Client: An aspartate on one helix of my target, an archaeal peptidyl-tRNA hydrolase, is cradled by the CDR2 loop of my nanobody.

The target sequence is: MTMVMVTRRDLKLSVGKLAAQCGHAVMECALRAKKEIPRSLEKYRREGARKIVLTVKNLKDLELLYDQVQGYGMICHLVRDAGHTEIPSGTVTVLGIGPASRKEIDKFTSELQLH

The starting nanobody is: QVQLQESGGGLVQPGSSLRLSCAASGFDFDLYPMHWVRQAPGKGPEWVSIISAFSRLTNYATSVKGRFSISRDNPSKTLYLQMNSLRPEDSAVYYCARAHYYINEEGDIIVVIDYRGQGTQVTVSS

Here is the predicted structure of the unmutated complex.
Amino acid sequence: MTMVMVTRRDLKLSVGKLAAQCGHAVMECALRAKKEIPRSLEKYRREGARKIVLTVKNLKDLELLYDQVQGYGMICHLVRDAGHTEIPSGTVTVLGIGPASRKEIDKFTSELQLH
Amino acid sequence: QVQLQESGGGLVQPGSSLRLSCAASGFDFDLYPMHWVRQAPGKGPEWVSIISAFSRLTNYATSVKGRFSISRDNPSKTLYLQMNSLRPEDSAVYYCARAHYYINEEGDIIVVIDYRGQGTQVTVSS
């Protein structure tokens, strides 16, 4: 079981901002998993709650990935920043995916770069 | 407050076209897939169509495929359904919905309707 956070290379977020955005994605994915796939979430937690941060080049690539993962029916969440000084208000920053099996997640993320 | 408001329904003859609209407010419209669902008198709800958040994926119930076209305009927060070649069996209340689906641990597809509007009536009769 794993969870993936996909970030945008073009945003160049500070470490603290990136960490907070990823934390939001993890929280929303976990809350959905608790409600919808509770046994799988519990397995994910027992296995150590593995998290990987990957990147895509830009917003268009993130949007495509989001539409594809949603169309597959995997738990995911797209984070929109609330309007801070580092980036424009409403900017899409991070896509959270999972928790899900590595096999399922790899279908969408196997070619992506590590952050 | 999440609001979805459908419009564009009416009474038409078989073979006619209608275009339904749905105005959305109170949520980040462009981050959610959107659906059309319809309900005829005395029947349960029937899923009609989905469009992904960024319009890259669309799908239709087999009963409407080739006749209906879903679209969205994210800047104006509006969802559309173009209905062509209407038939009497298309008569129903049409609902705009924010919904999602997931595959549960048993492998079943579960559809969750987060919000829907009050609906717009479409009546196709001679």

Consultant: That is target D67, numbering each chain sequentially rather than by an antibody scheme. The nanobody's CDR1 reaches target Y66, Q70, L78 and R80, while CDR3 extends to target E36, R39 and S40. Every structure here, and every gain, loss or lack of effect, is computed rather than measured.

Client: What does R56->M do in CDR2?

Consultant: It is predicted to be tolerated, with no real change, so the starting design remains the running best. Methionine gives up arginine's salt bridge to target E63 but still lies against L64 and D67 and keeps the backbone hydrogen bond to D67. That suggests the salt bridge adds little.

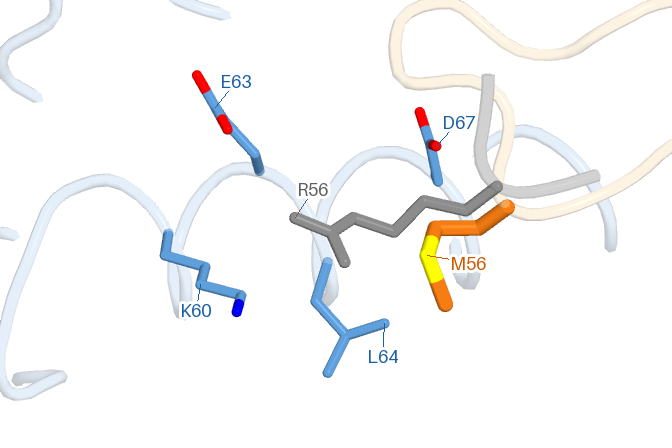
R56->M is shown with the old side chain in gray, the new one in orange, and target K60, E63, L64 and D67 in blue. In every panel, a dashed line is a polar contact in that particular model; the text follows the consensus of the predictions, so the two can differ.

Client: And S55->R, next door?

Consultant: This mutant is expected to bind about as well, and it is not kept. Serine and arginine both only graze target D67, so the added positive charge apparently finds no partner.

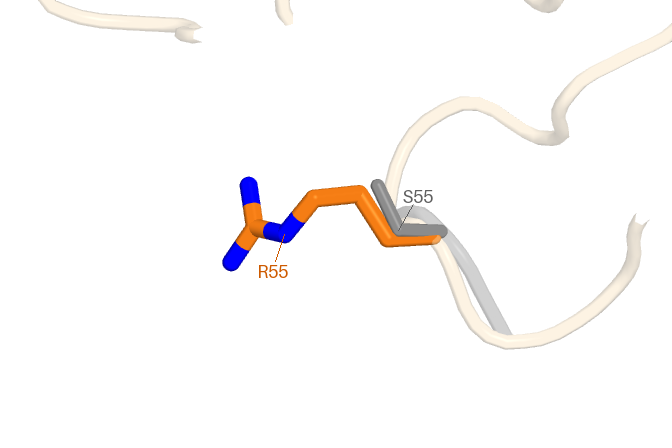
S55->R is shown with no target residue near enough to draw.

Client: What about E105->D in CDR3?

Consultant: It is predicted to stabilize the complex and becomes the running best. Both acids rest against target I37 and R39 and hydrogen-bond to S40 and to the backbone of R39 and S40. Aspartate actually loses the salt bridge to R39. Backbone NH groups at the start of a helix suit a carboxylate, and the shorter side chain may sit there with less flexibility to give up.

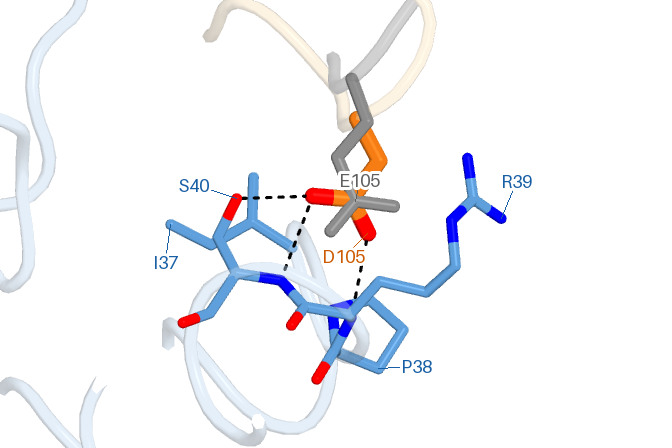
E105->D is shown beside target I37, P38, R39 and S40.

Client: How does Y32->E in CDR1 fare?

Consultant: It is computed to be neutral, leaving the running best unchanged. Neither residue makes lasting contact with the target. A backbone hydrogen bond appears between binder I103 and target G73, without evident benefit.

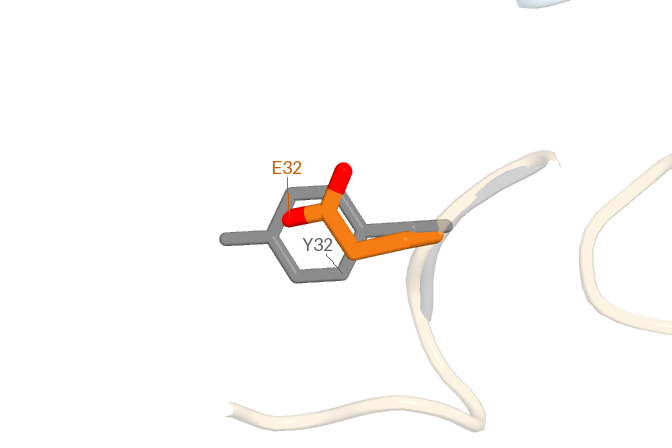
Y32->E is shown with no target residue in drawing range.

Client: Suppose the mutant is D30->I/L31->A.

Consultant: The pair is expected neither to help nor to hurt, and is set aside. At binder position 30, a salt bridge to target R80 becomes simple packing. Binder A31 loses leucine's contact with target L78, but its backbone still bonds to Y66 and now to Q70. The bond from binder I103 to target G73 also appears. Either these side chains matter little or the changes offset each other.

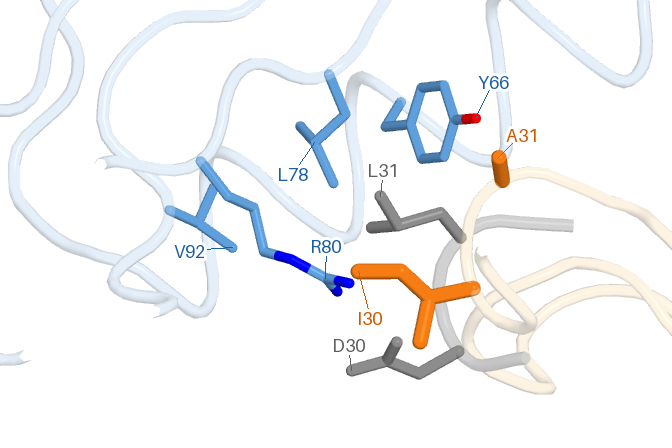
D30->I/L31->A is shown with target Y66, L78, R80 and V92.

Client: What happens with Y102->H in CDR3?

Consultant: This mutant is expected to be a weaker binder and is dropped. Histidine leans on target E36 just as tyrosine does, and binder I103 again gains its bond to target G73, so the contacts do not explain the loss.

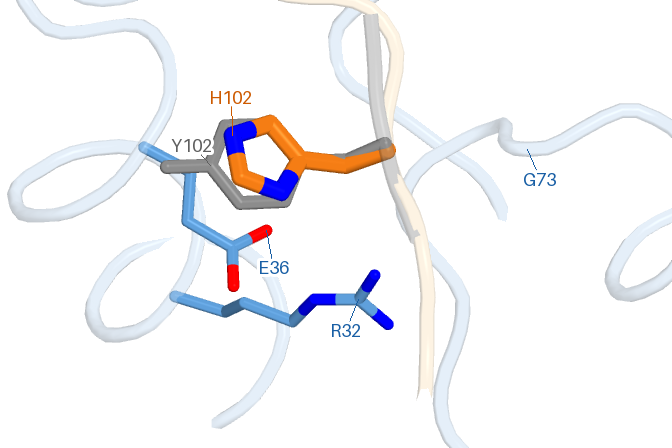
Y102->H is shown near target R32, E36 and G73.

Client: And F54->M/S55->Y in CDR2?

Consultant: It is predicted to be severely damaging, so the running best stands. Binder F54 lies against target E63, Y66, D67 and L78, whereas methionine loses Y66 and L78. Binder Y55, like serine, hardly meets D67. Some packing appears elsewhere, but losses include binder D30's salt bridge to target R80 and binder A53's contact with target Y66. The missing phenyl ring is a plausible cause, though this mutant cannot separate the edits.

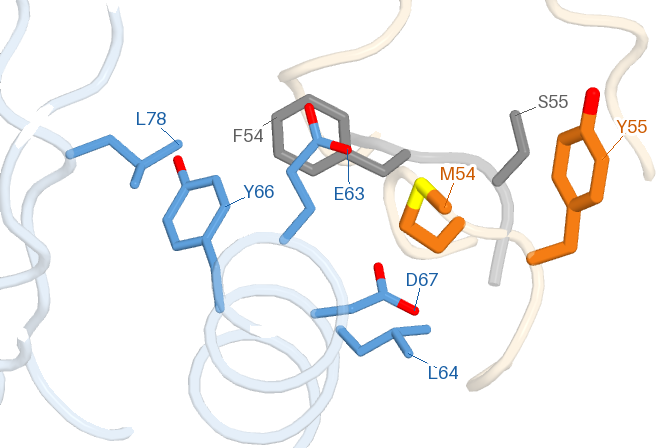
F54->M/S55->Y is shown against target E63, L64, Y66, D67 and L78.

Client: What about P33->A/S52->L, spanning CDR1 and CDR2?

Consultant: Together they are predicted to be tolerated, without a gain, and are not carried forward. Alanine largely loses proline's contact with target Q70. Leucine gives up serine's hydrogen bond to target D67 but still touches it and reaches G71. Elsewhere, binder S55 picks up a hydrogen bond to D67 and CDR3 gains contacts while CDR1 loses some, which may even things out.

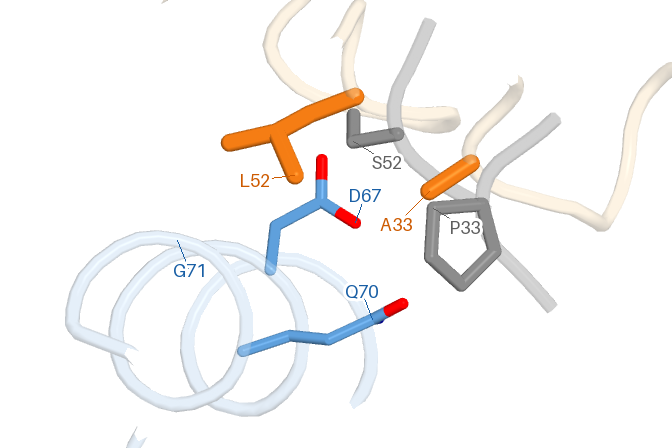
P33->A/S52->L is shown with target D67, Q70 and G71.

Client: How does Y32->E/Y101->I come out?

Consultant: The combination is computed to be favorable, and both edits join the running best. Binder E32 only brushes target Q70. In CDR3, I101 loses tyrosine's hydrogen bond to the backbone of target G71 and scarcely reaches G73.

The gains lie elsewhere: binder H100 and Y102 hydrogen-bond to target R32, and the backbone of binder A53 to target Q70. Meanwhile, binder H100 loses its bond to target E36, and binder L31 its contact with target L78. Since Y32->E alone is neutral, the benefit probably involves Y101->I, alone or in combination, perhaps by letting the loops resettle.

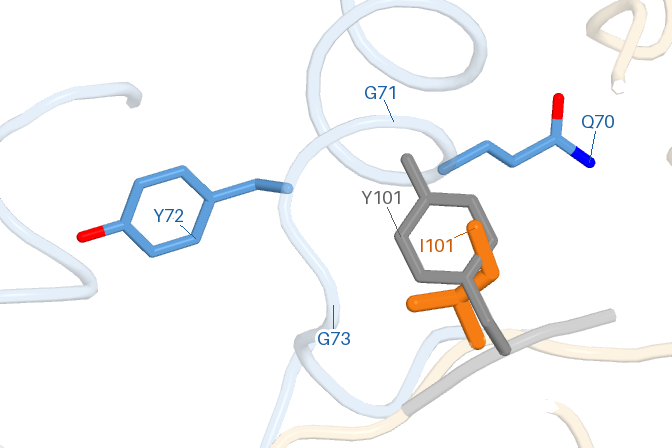
Y101->I is shown beside target Q70, G71, Y72 and G73.

Client: What does R56->S do?

Consultant: It is predicted to be advantageous and is carried into the running best. In the preceding design, arginine touches target L64 and D67 but has no salt bridge to E63. Serine gives up L64, keeps the backbone bond to D67 and adds a side-chain hydrogen bond to it. Methionine cannot offer that hydroxyl, which may explain why it is merely tolerated. Among other shifts, binder H100 moves its hydrogen bond from target R32 back to E36, and binder L31 replaces A53 in bonding to target Q70.

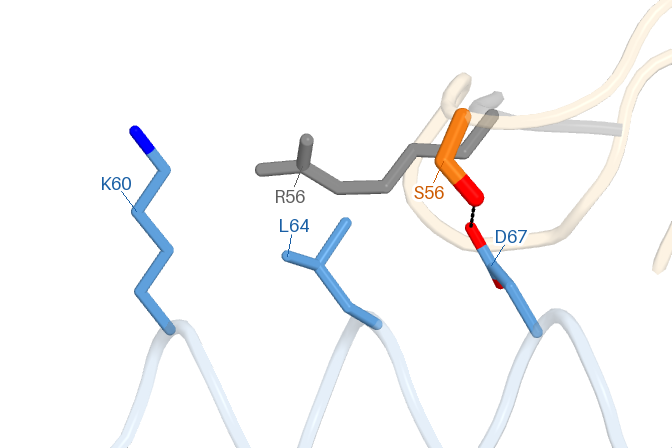
R56->S is shown with target K60, L64 and D67.

Client: And F54->H/S55->G?

Consultant: This is predicted to destabilize the complex greatly and is discarded. The mutant cannot be placed reliably on the target, so its contacts are unknown. A smaller, polar ring may be a poor substitute against target Y66 and L78, and glycine may loosen the loop, but neither edit can be singled out.

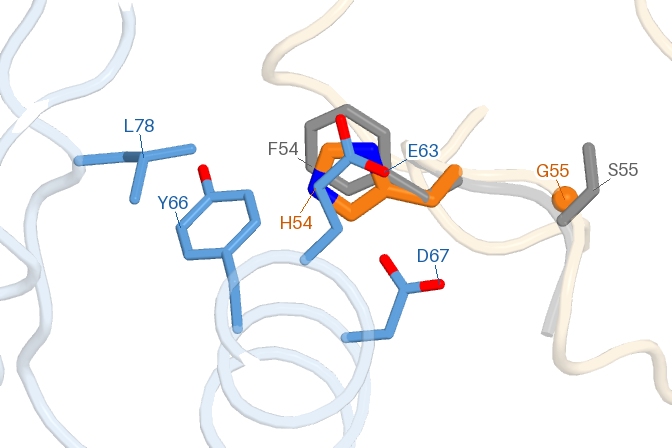
F54->H/S55->G is laid onto the earlier design's pose, with target E63, Y66, D67 and L78.

Client: What about F54->N/D105->E?

Consultant: It is expected to be a far weaker binder, and neither edit stays. No trustworthy binding arrangement emerges. Asparagine removes the aromatic surface that meets target Y66 and L78, while glutamate undoes the earlier favorable edit beside target R39 and S40. Both could contribute.

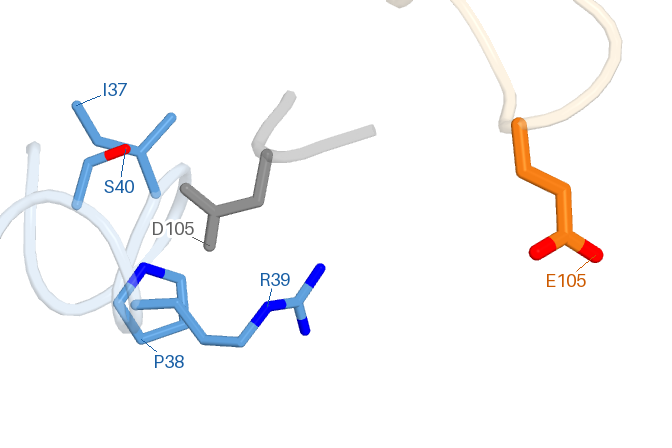
D105->E is shown with the mutant laid onto the earlier design's pose, near target I37, P38, R39 and S40.

Client: How does S52->N fare?

Consultant: It is computed to be strongly unfavorable, so serine stays. Serine hydrogen-bonds to the side chain of target D67, whereas asparagine bonds to its backbone. Binder L31 also loses its bond to target Q70, and binder H100 lets go of target E36. Because the mutant with leucine here is tolerated without serine's bond, I would suspect a misplaced amide that shifts the interface, more than the lost bond alone.

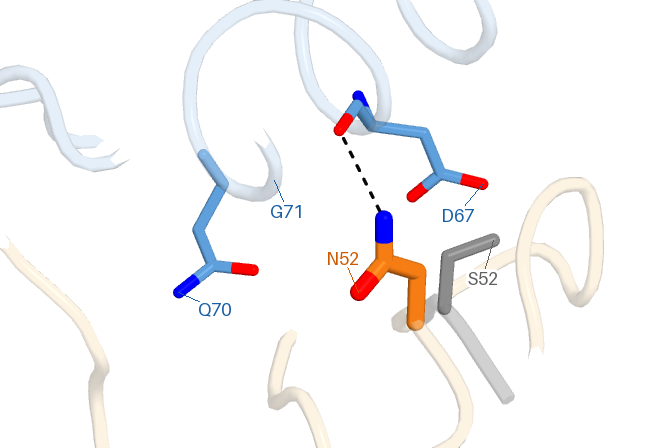
S52->N is shown next to target D67, Q70 and G71.

Client: And F54->R by itself?

Consultant: That edit is expected to hurt badly and is rejected. The modelled placement is too uncertain to give contacts, but here the loss does trace to binder position 54. A flexible, charged chain seems unable to replace the ring against target Y66 and L78, even with acidic E63 and D67 nearby.

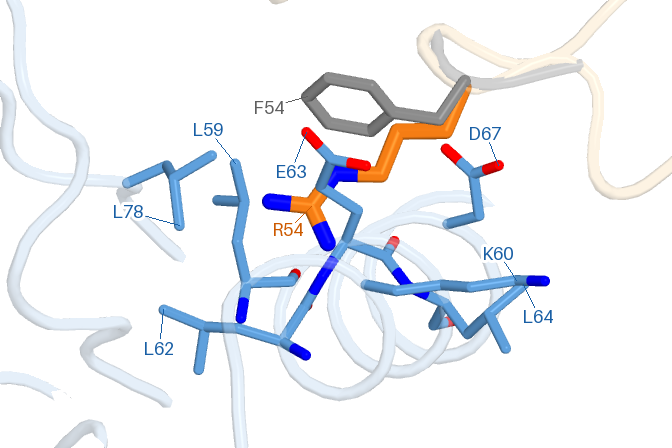
F54->R is laid onto the earlier design's pose, among target L59, K60, L62, E63, L64, D67 and L78.

Client: What happens with A53->L in CDR2?

Consultant: Leucine is predicted to be highly damaging, so alanine remains. It keeps alanine's contact with target Y66 and backbone bond to D67, and adds packing against D67. However, binder D30 loses its salt bridge to target R80, and binder L31 loses its backbone bonds to target Y66 and Q70 while coming to touch E63. The extra bulk probably wedges CDR1 out of place.

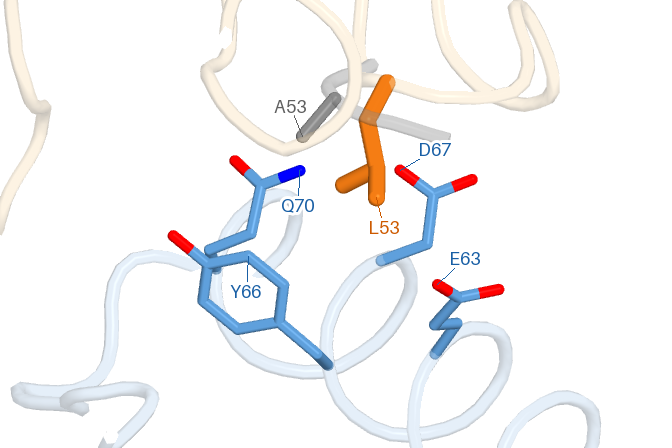
A53->L is shown with target E63, Y66, D67 and Q70.

Client: What about F54->Y?

Consultant: It is predicted to destabilize the complex, though less than the other mutants at this position, and is not kept. Tyrosine retains all of phenylalanine's target partners, which may limit the harm. CDR2 gains contacts, but binder L31 loses its bond to target Q70, and binder H100 loses target E36. Accommodating the hydroxyl may nudge the nanobody aside.

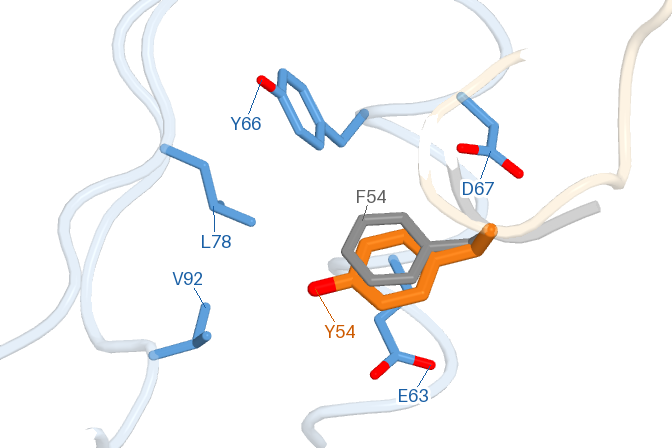
F54->Y is shown against target E63, Y66, D67, L78 and V92.

Client: And S52->Y?

Consultant: A weaker binder is expected, and the running best holds. Tyrosine spreads across target D67, Q70 and G71 but loses serine's hydrogen bond to D67. Binder L31's bond to target Q70 and binder H100's packing against target E36 also go. The broader contact apparently fails to repay those losses.

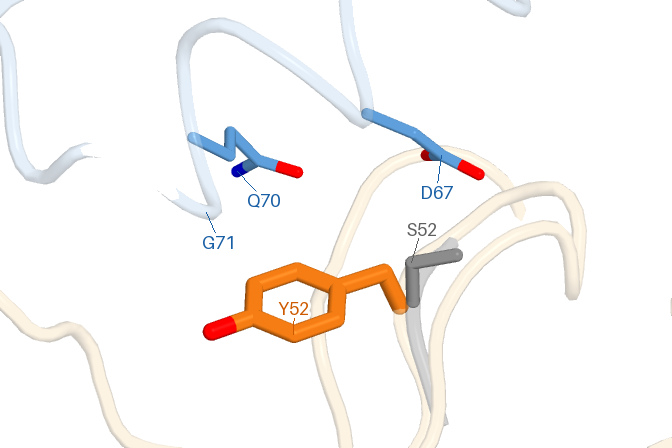
S52->Y is shown beside target D67, Q70 and G71.

Client: Which design comes out best overall?

Consultant: The one carrying Y32->E/R56->S/Y101->I/E105->D. It is expected to be a much stronger binder than the start, and its interface is predicted with confidence.

Its sequence is: QVQLQESGGGLVQPGSSLRLSCAASGFDFDLEPMHWVRQAPGKGPEWVSIISAFSSLTNYATSVKGRFSISRDNPSKTLYLQMNSLRPEDSAVYYCARAHIYINDEGDIIVVIDYRGQGTQVTVSS

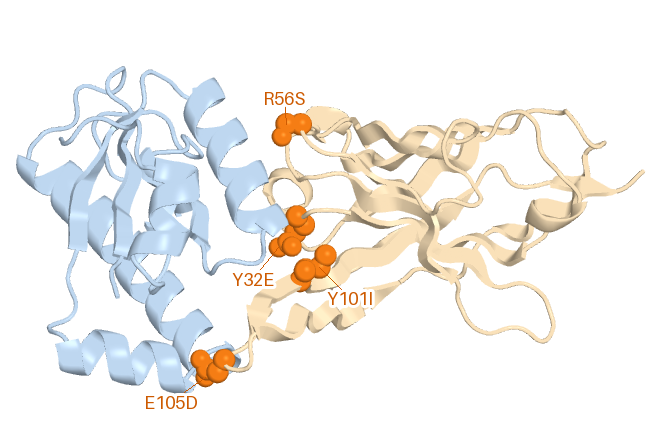
The whole final complex is shown with the target in pale blue, the binder in pale orange and the side chains that differ from the start as orange spheres.

Client: So what does this target want from a binder?

Consultant: The predictions favor a compact CDR2 around target D67, with small hydroxyl side chains at binder positions 52 and 56, alanine at 53, and backbone hydrogen bonds to that aspartate. They favor phenylalanine at 54, lying against target Y66 and L78, over every replacement tried.

In CDR3, they favor aspartate at 105 against target R39 and S40, and tyrosine over histidine at 102, beside target E36. Isoleucine at 101 is favored in the company of glutamate at 32. Binder positions 30, 31 and 55 look more forgiving.

They argue against bulk at binder position 53, asparagine or tyrosine at 52, and losing the phenyl ring at 54. Several salt bridges appear dispensable, so the predictions favor short, well-placed hydrogen-bonding side chains over long ones that reach for a charge.